Mutating a minibinder against a Mycobacterium avium isochorismatase family protein

The target is an isochorismatase family protein from Mycobacterium avium, and the binder has 74 residues. All structures and effects described here come from prediction rather than measurement, and real binding may differ.

Target sequence: MDDRSDINKSGLSDLDDGGGTSGRADQTHQLLSAAKSAGITVAISPHYYYPSDQDWQFAGPLERFMHSVGMFARTHPLQLEGFDGSGADYLERYKNRILDGKTVVASPHKIVGPQSNDLVLQLRKRGVTQVLLAGMAANLCTESHLRELIEQGFEVVVIRDATAGARLPEGDGYLAALINFRFLASAIWTTDQAVAELAQAT

Starting design: NRVLLVSSTFDFFLGNKRNLELLRENPEKRAEFFRIFFGVDDDFDDDDVKEIVEDQFEEFLGEEGREIAREILR

Predicted starting complex, target first:
């Protein structure tokens, strides 16, 4: 008997998965490589907690859960011991590109947006005007960065296939984000378009 | 002047071995994670539910993501 069809996988299978081995993180990896090859500045807006980021009030479900299990937790704000391989560490496939001494790594944001880190300062001090935005989740951290950066006066291009969102009973988080990107982003590109644009920028 | 900005939380999380071990080793927190982030409740023995989760992880991380989901749901 069919072991995968009782829920009518059309909720997931209506999307073209391409039969693929590639995911949205693979697009982000391609973008990182292209930017590095072209000499374009790469910035990371990471999310993780220090031990002092505890005992918060008024938390929504996202931050309550992450705090309760110690996800994204760094064990010490000043020591590197315990960071490597921790929940706060970078994804292995990006790590060597992030830790190359040339990548701008902002201080960690604490929930979803750069209102809680030094990203905007980093970008302004480098004279940045245009931001090519990737990362996950589309309707959470990615959208929050888009919304804050446009209010700060940056031109923001969202790379729509280098982000993703979960599908939930209330709706598809990725599609919800795309609706908002349509109204707010200066442009929306694919990874292929961004890679081509980065290759021409020299 | 231009920057590539990565604001990723989920792919840093889903590919992070320590975070995955926390979920695998703590069934109550694993169930809470899937309920909160994927809207999936209580029926991890159901093959159709497993497939929904595996498909989403694959969308996020490619084939590696599907294997990660299988490991968490095992």
């Amino acid at each position: 008997m069919d072991d995968r069809s009782d829920i009518n996988k059309s909720g997931l299978s209506d999307l073209d998965d391409g039969g693929g081995t590639s995911g949205r993180a693979d697009q982000t990896h391609q973008l990182l490589s292209a930017a590095k090859s072209a000499g374009i500045t790469v910035a990371i807006s990471p999310h993780y907690y220090y031990p002092s980021d505890q005992d918060w009030q008024f938390a929504g479900p996202l931050e309550r859960f992450m705090h309760s299990v110690g996800m994204f937790a760094r064990t010490h704000p000043l020591q590197l011991e315990g960071f490597d391989g921790s929940g706060a560490d970078y994804l292995e496939r990006y790590k060597n590109r992030i830790l190359d001494g040339k990548t701008v790594v902002a201080s960690p944001h604490k929930i979803v947006g750069p209102q809680s880190n030094d990203l905007v300062l980093q970008l302004r001090k480098r004279g940045v005007t245009q931001v090519l935005l990737a990362g996950m989740a589309a309707n959470l951290c990615t959208e929050s960065h888009l919304r804050e950066l446009i209010e700060q006066g940056f031109e923001v291009v969202v790379i729509r296939d280098a982000t993703a969102g979960a599908r939930l009973p209330e709706g598809d988080g990725y599609l919800a984000a795309l609706i908002n990107f349509r109204f707010l982003a200066s442009a929306i590109w694919t990874t292929d378009q961004a890679v081509a644009e980065l290759a021409q920028a020299t | 002047n231009r920057v590539l900005l990565v604001s990723s939380t989920f792919d840093f999380f889903l590919g992070n071995k320590r975070n995955l071990e926390l979920l695998r080793e703590n069934p109550e927190k694993r169930a809470e994670f899937f309920r909160i982030f994927f809207g999936v409740d209580d029926d991890f023995d159901d093959d159709d539910v497993k497939e929904i989760v595996e498909d989403q992880f694959e969308e996020f991380l490619g084939e590696e993501g599907r294997e990660i989901a299988r490991e968490i749901l095992r």

The binder's first six residues run between two target strands, pairing backbones with Thr41 to Ser45 on one side and Gln130 to Ala134 on the other. Its helices cover the target's surface around Phe65, Met71, Tyr90 and Met136, and reach Arg24 and Arg167. Each mutant is compared with the working design, the best so far. Mutated residues always belong to the binder, and their contact partners to the target.

1. Leu5→Glu/Asn19→Lys/Asp48→Glu. Leu5 lies against the target's Ala43, Leu119, Val131 and Leu133, Asn19 grazes Met71, and Asp48 has no lasting partner. The mutant ranks about the same and is set aside. Glu5 keeps the strand pairing but packs only on Leu119, while Lys19 hydrogen-bonds to the Gly87 backbone. A gain may offset a loss.

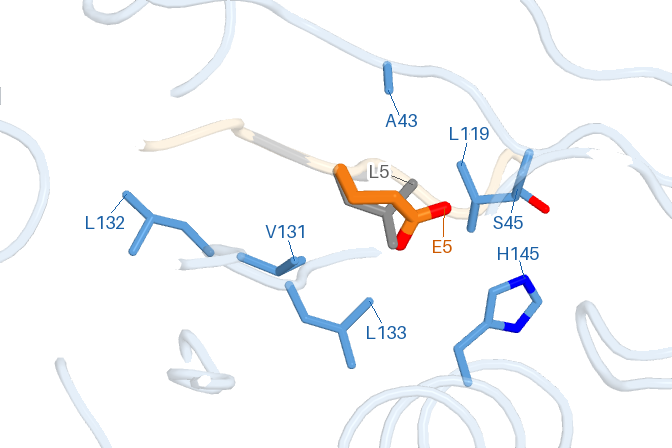
Leu5→Glu near the target's Ala43, Leu119, Val131 and Leu133, with the old side chain gray, the new one orange and target residues blue. These views use one predicted model apiece and draw its polar contacts as dashes; the discussion ignores those that don't recur across predictions.

2. Leu22→Phe. In the second helix, Leu22 only brushes the target's Val69 and Gly70. This mutant ranks better and becomes the working design. Phe22 rests on Val69, probably because the larger ring reaches a nonpolar surface that leucine hardly covers.

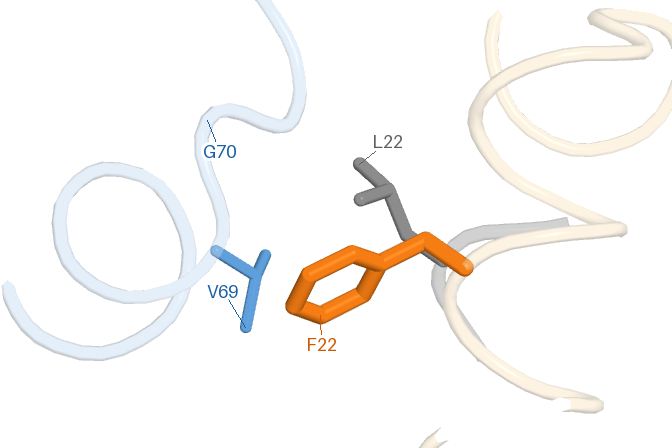
Leu22→Phe beside the target's Val69 and Gly70.

3. Gly15→Arg/Glu58→Lys/Leu61→Gln. Gly15 is near the target's Leu91, Glu58 skims Thr21 to Gly23, and the Leu61 backbone hydrogen-bonds to Arg93. The result ranks far worse. The binder shifts, Arg15 bonds to the Ser22 backbone, Lys58 pairs with Asp16, and Gln61 loses contact. Losing a flexible glycine or a nonpolar leucine could be responsible.

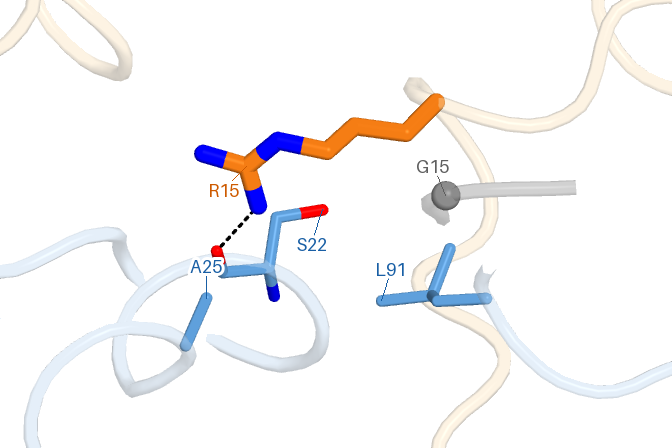
Gly15→Arg with the target's Ser22, Ala25 and Leu91.

4. Ser7→Lys/Asp11→Lys/Glu58→Asp. Ser7, just past the strand, hydrogen-bonds to the target's Cys141 and His145. Asp11 bonds to Tyr94, and Glu58 makes little contact. Together the mutations rank worse. Lys7 reaches His109, Lys11 trades Tyr94 for Ala88 and Tyr90, and Asp58 has no partner. The binder's Val6 loses packing, so the lysines may unsettle the strand's end.

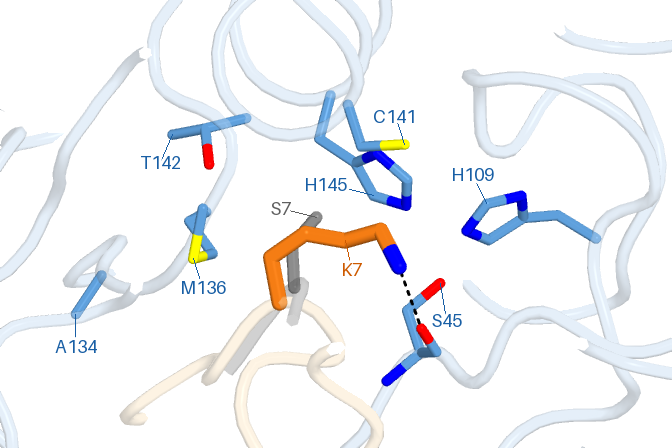
Ser7→Lys among the target's Ser45, His109, Cys141 and His145.

5. Asn19→Met. Asn19 now hydrogen-bonds to the backbone of the target's Met71. The mutant ranks far worse. Met19 lies on Val69 and Met71 but cannot make that bond, and the binder's Phe10 loses its backbone bond to Met136. The polar anchor may matter with this particular set of neighbors.

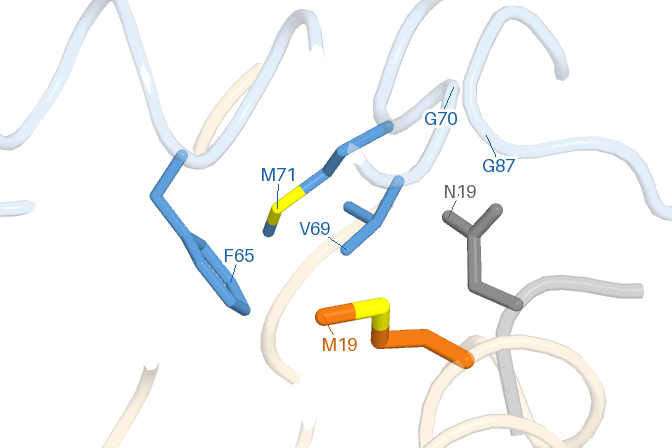
Asn19→Met near the target's Val69, Met71 and Gly87.

6. Gln56→Glu. In the fourth helix, Gln56 hydrogen-bonds to the backbone of the target's Arg167. The change ranks worse. Glu56 forms a salt bridge with Arg167 but gives up the backbone bond, perhaps because a carboxylate, unlike an amide, cannot donate a hydrogen.

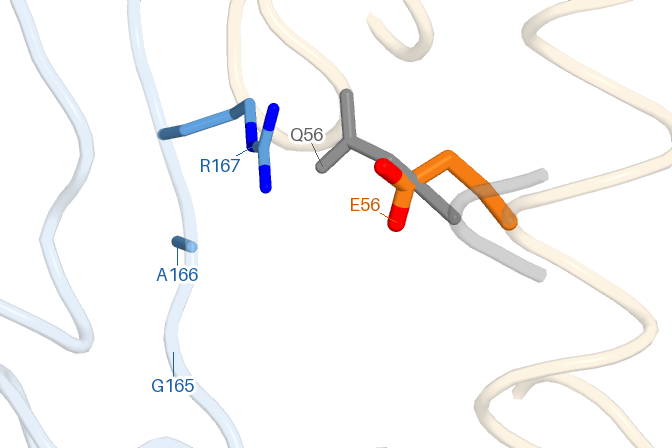
Gln56→Glu beside the target's Ala166 and Arg167.

7. Ser7→Ile. The serine makes polar contacts with the target's Cys141 and His145. The ranking is essentially unchanged, and serine stays. Ile7 retains the backbone bonds and packs against Leu133, Gly135, Cys141 and His145, apparently an even exchange of hydrogen bonding for nonpolar contact.

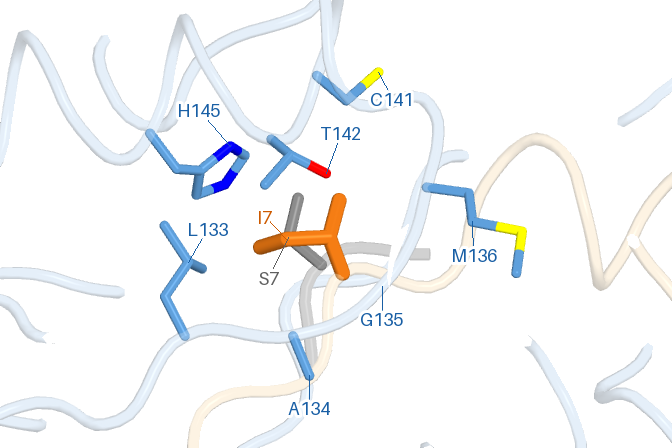
Ser7→Ile among the target's Leu133, Cys141 and His145.

8. Phe60→Ile. The ring of Phe60 covers the target's Met136, Ala164 and Gly165. With isoleucine, the design ranks worse. Ile60 keeps its backbone bonds to Arg24 and Ala25 but packs only on Met136, suggesting that this patch needs a longer, flatter side chain.

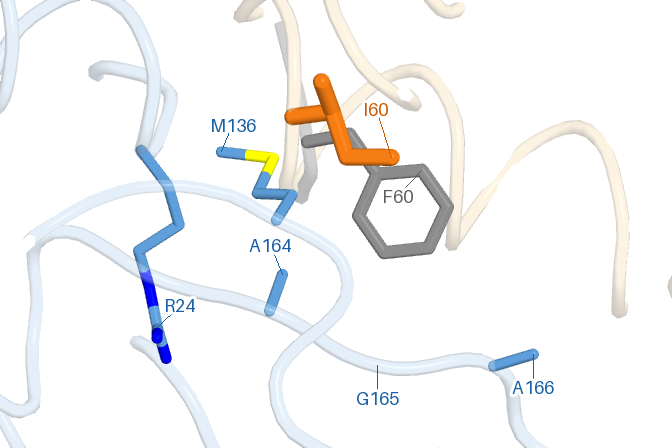
Phe60→Ile near the target's Met136, Ala164 and Gly165.

9. Arg2→Glu/Phe12→Ser/Phe13→Tyr. Arg2 forms a salt bridge with the target's Glu197. Phe12 touches Tyr90, Leu91 and Tyr94, and Phe13 touches Met71 and Phe72. The mutant ranks level and is not kept. Glu2 loses the bridge, Ser12 bonds to the Leu91 backbone, and Tyr13 retains only Met71. Neither the bridge nor the Phe12 ring seems essential.

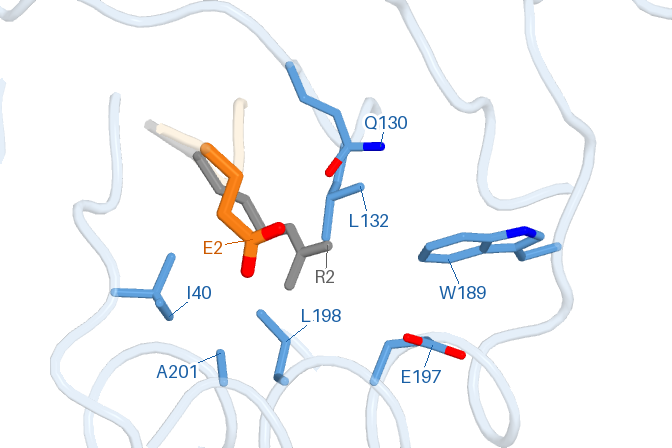
Arg2→Glu with the target's Ile40, Gln130 and Glu197.

10. Arg2→Glu/Ser7→Asn/Phe10→Trp. Arg2 pairs with the target's Glu197, Ser7 bonds to His145, and Phe10 sits on Met136 and Ala137. This combination also ranks about the same and is dropped. Glu2 loses its charge partner, Asn7 bonds to Thr142, and Trp10 spans Met136, Arg24 and Ala25. These new contacts may balance the losses.

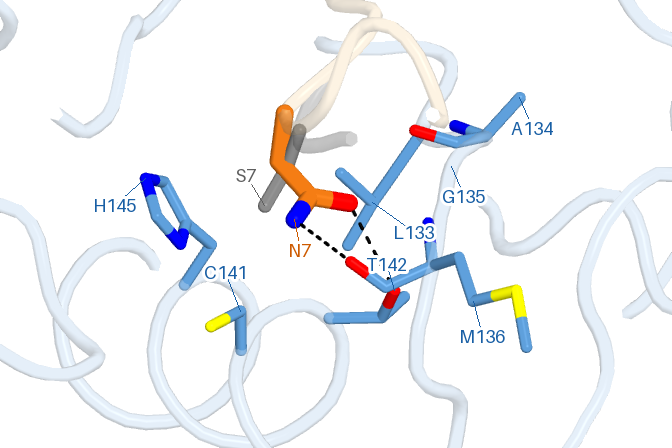
Ser7→Asn near the target's Met136, Thr142 and His145.

11. Asp11→Glu/Phe12→Ser/Asn19→Met. Asp11 bonds to the target's Tyr94, Phe12 packs on Tyr90, Leu91 and Tyr94, and Asn19 bonds to Met71. The mutant ranks better and is the new working design. Glu11 keeps the Tyr94 bond and adds one to the Met136 backbone, Ser12 bonds to the Leu91 backbone, and Met19 contacts Val69 and Gly87. Since Met19 alone ranks far worse, its effect evidently depends on context. A longer acid beside a smaller residue may let this region settle differently.

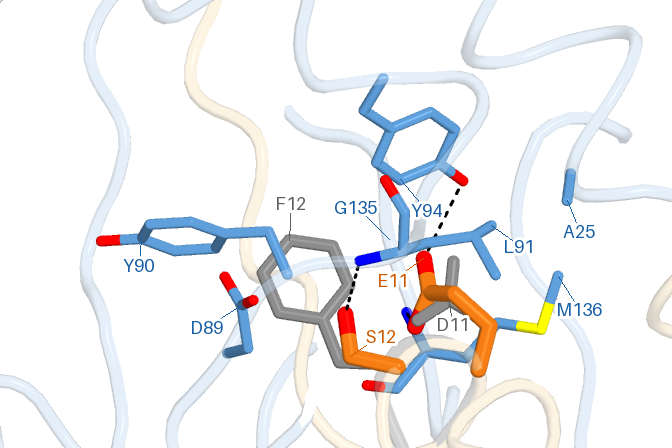
Asp11→Glu/Phe12→Ser with the target's Tyr90, Leu91, Tyr94 and Met136.

12. Ser8→Tyr/Phe38→Asp/Gln56→Tyr. Ser8 touches the target's Tyr94, Phe38 touches Ala166, and Gln56 bonds to Arg167. These mutations rank far worse. Tyr8 fits among Ile44, Tyr90 and Tyr94, Asp38 loses contact, and Tyr56 moves toward Met136 and Ala166. Losing the Arg167 backbone bond may contribute, as with Glu56.

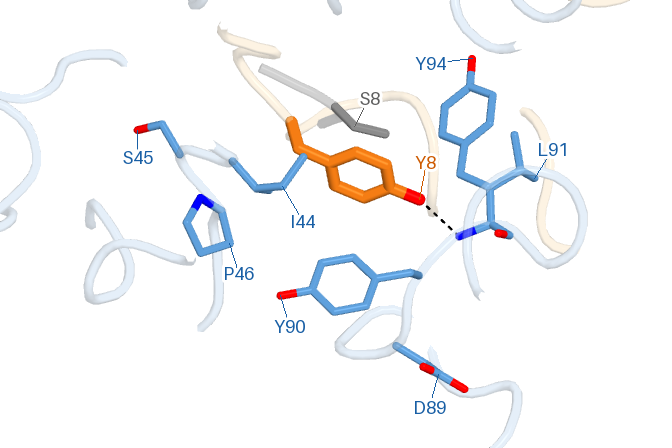
Ser8→Tyr among the target's Ile44, Tyr90 and Tyr94.

13. Val6→Ile/Leu23→Asn/Phe60→Ile. Val6 lies against the target's Thr28 and Leu32, Leu23 grazes Phe65, and Phe60 covers Met136, Ala164 and Gly165. The design ranks far worse. The binder repositions, Ile6 swaps Leu32 for Ile44, Asn23 has no partner, and Ile60 loses Gly165 and Arg24. Ile60, already unfavorable alone, probably explains part of the drop.

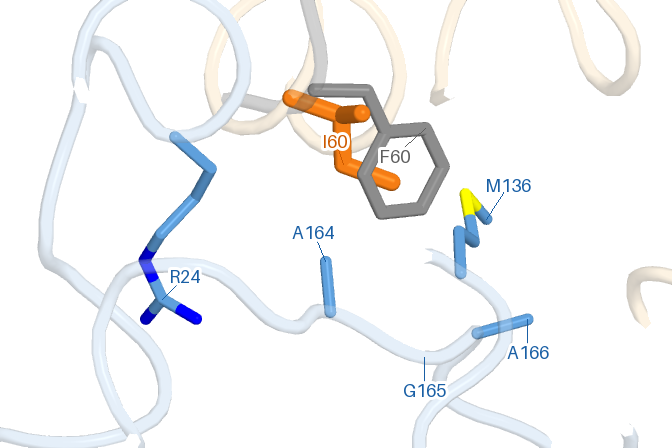
Phe60→Ile with the target's Arg24, Met136, Ala164 and Gly165.

14. Glu32→Pro/Phe37→Trp/Glu63→Ala. Glu32 and Phe37 rest on the target's Phe65, Phe37 also meets Leu62, and Glu63 has no stable contact. This mutant ranks far worse. Pro32 nearly loses Phe65, and Trp37 leaves it for Met71, Leu140 and Ala166. Proline may distort the third helix, though its effect is not isolated.

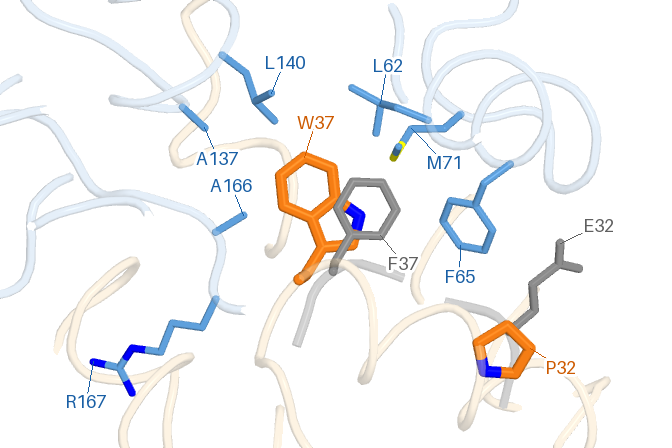
Glu32→Pro/Phe37→Trp near the target's Leu62, Phe65 and Ala166.

15. Leu4→Glu/Phe33→Tyr/Gly62→Asp. Leu4 fills a pocket formed by the target's Leu31, Leu32, Ala35, Val42 and Leu132. Phe33 touches Phe65, and Gly62 skims Ser22. The combination ranks far worse. The binder shifts, and Glu4 keeps only its backbone bond to Thr41, while Tyr33 still meets Phe65 and Asp62 has no partner. A charge in that greasy pocket is the likeliest cause.

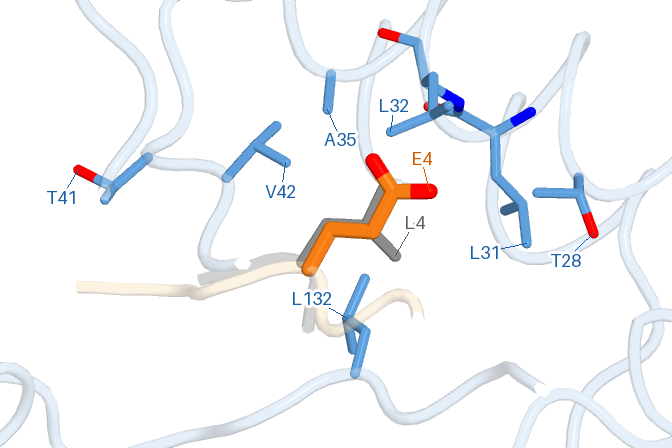
Leu4→Glu with the target's Leu31, Leu32, Val42 and Leu132.

16. Thr9→Asn/Phe33→Met/Asp48→Glu. Thr9 touches the target's His47 and Phe72 and pairs backbones with Met136. Phe33 lies on Phe65, and Asp48 has no partner. The mutant ranks better and is carried forward. Asn9 packs on Phe72 and Tyr90 and bonds to the Ala88 backbone, Met33 keeps Phe65, and Glu48 stays unpaired. The new bond may help, but no mutation can be credited separately.

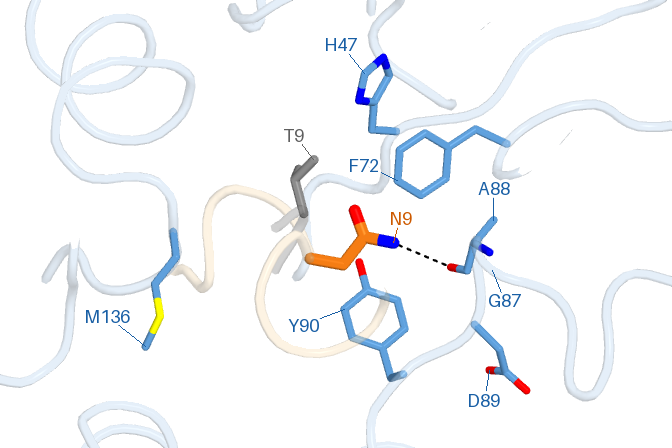
Thr9→Asn among the target's Phe72, Ala88 and Tyr90.

The best design carries Thr9→Asn/Asp11→Glu/Phe12→Ser/Asn19→Met/Leu22→Phe/Phe33→Met/Asp48→Glu. It ranks far better than the start, and its interface is predicted with confidence.

Final design: NRVLLVSSNFESFLGNKRMLEFLRENPEKRAEMFRIFFGVDDDFDDDEVKEIVEDQFEEFLGEEGREIAREILR

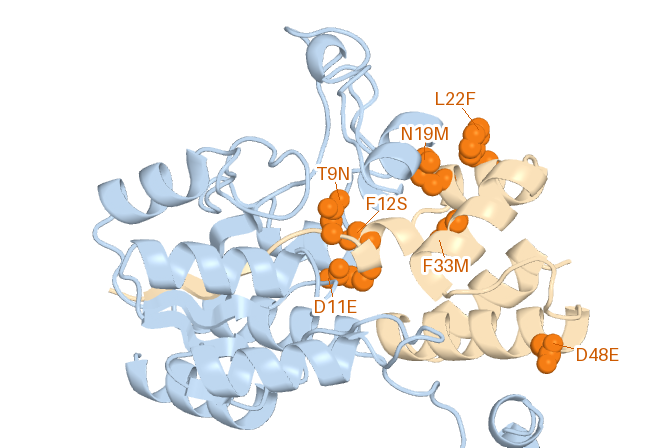
The final complex, with the target pale blue, the binder pale orange and mutated side chains as orange spheres.

The predictions favor a binder whose opening strand pairs with both target strands and places a nonpolar side chain at position 4. Single mutations support phenylalanine at binder position 22 against the target's Val69, phenylalanine at 60 over Met136 and Gly165, and glutamine at 56 for the Arg167 backbone. Nonpolar residues at binder positions 33 and 37 cover the target's Phe65.

Near the target's Ala88 to Tyr94, the favored binder has polar Asn9, Glu11 and Ser12, with Met19 alongside, although these gains appear only in combinations. Binder positions 2 and 7 tolerate some variation. The predictions argue against Glu56, Ile60 and Met19 on its own. Less certainly, because they come with other mutations, they disfavor a charge at position 4, paired lysines at 7 and 11, and proline in the third helix.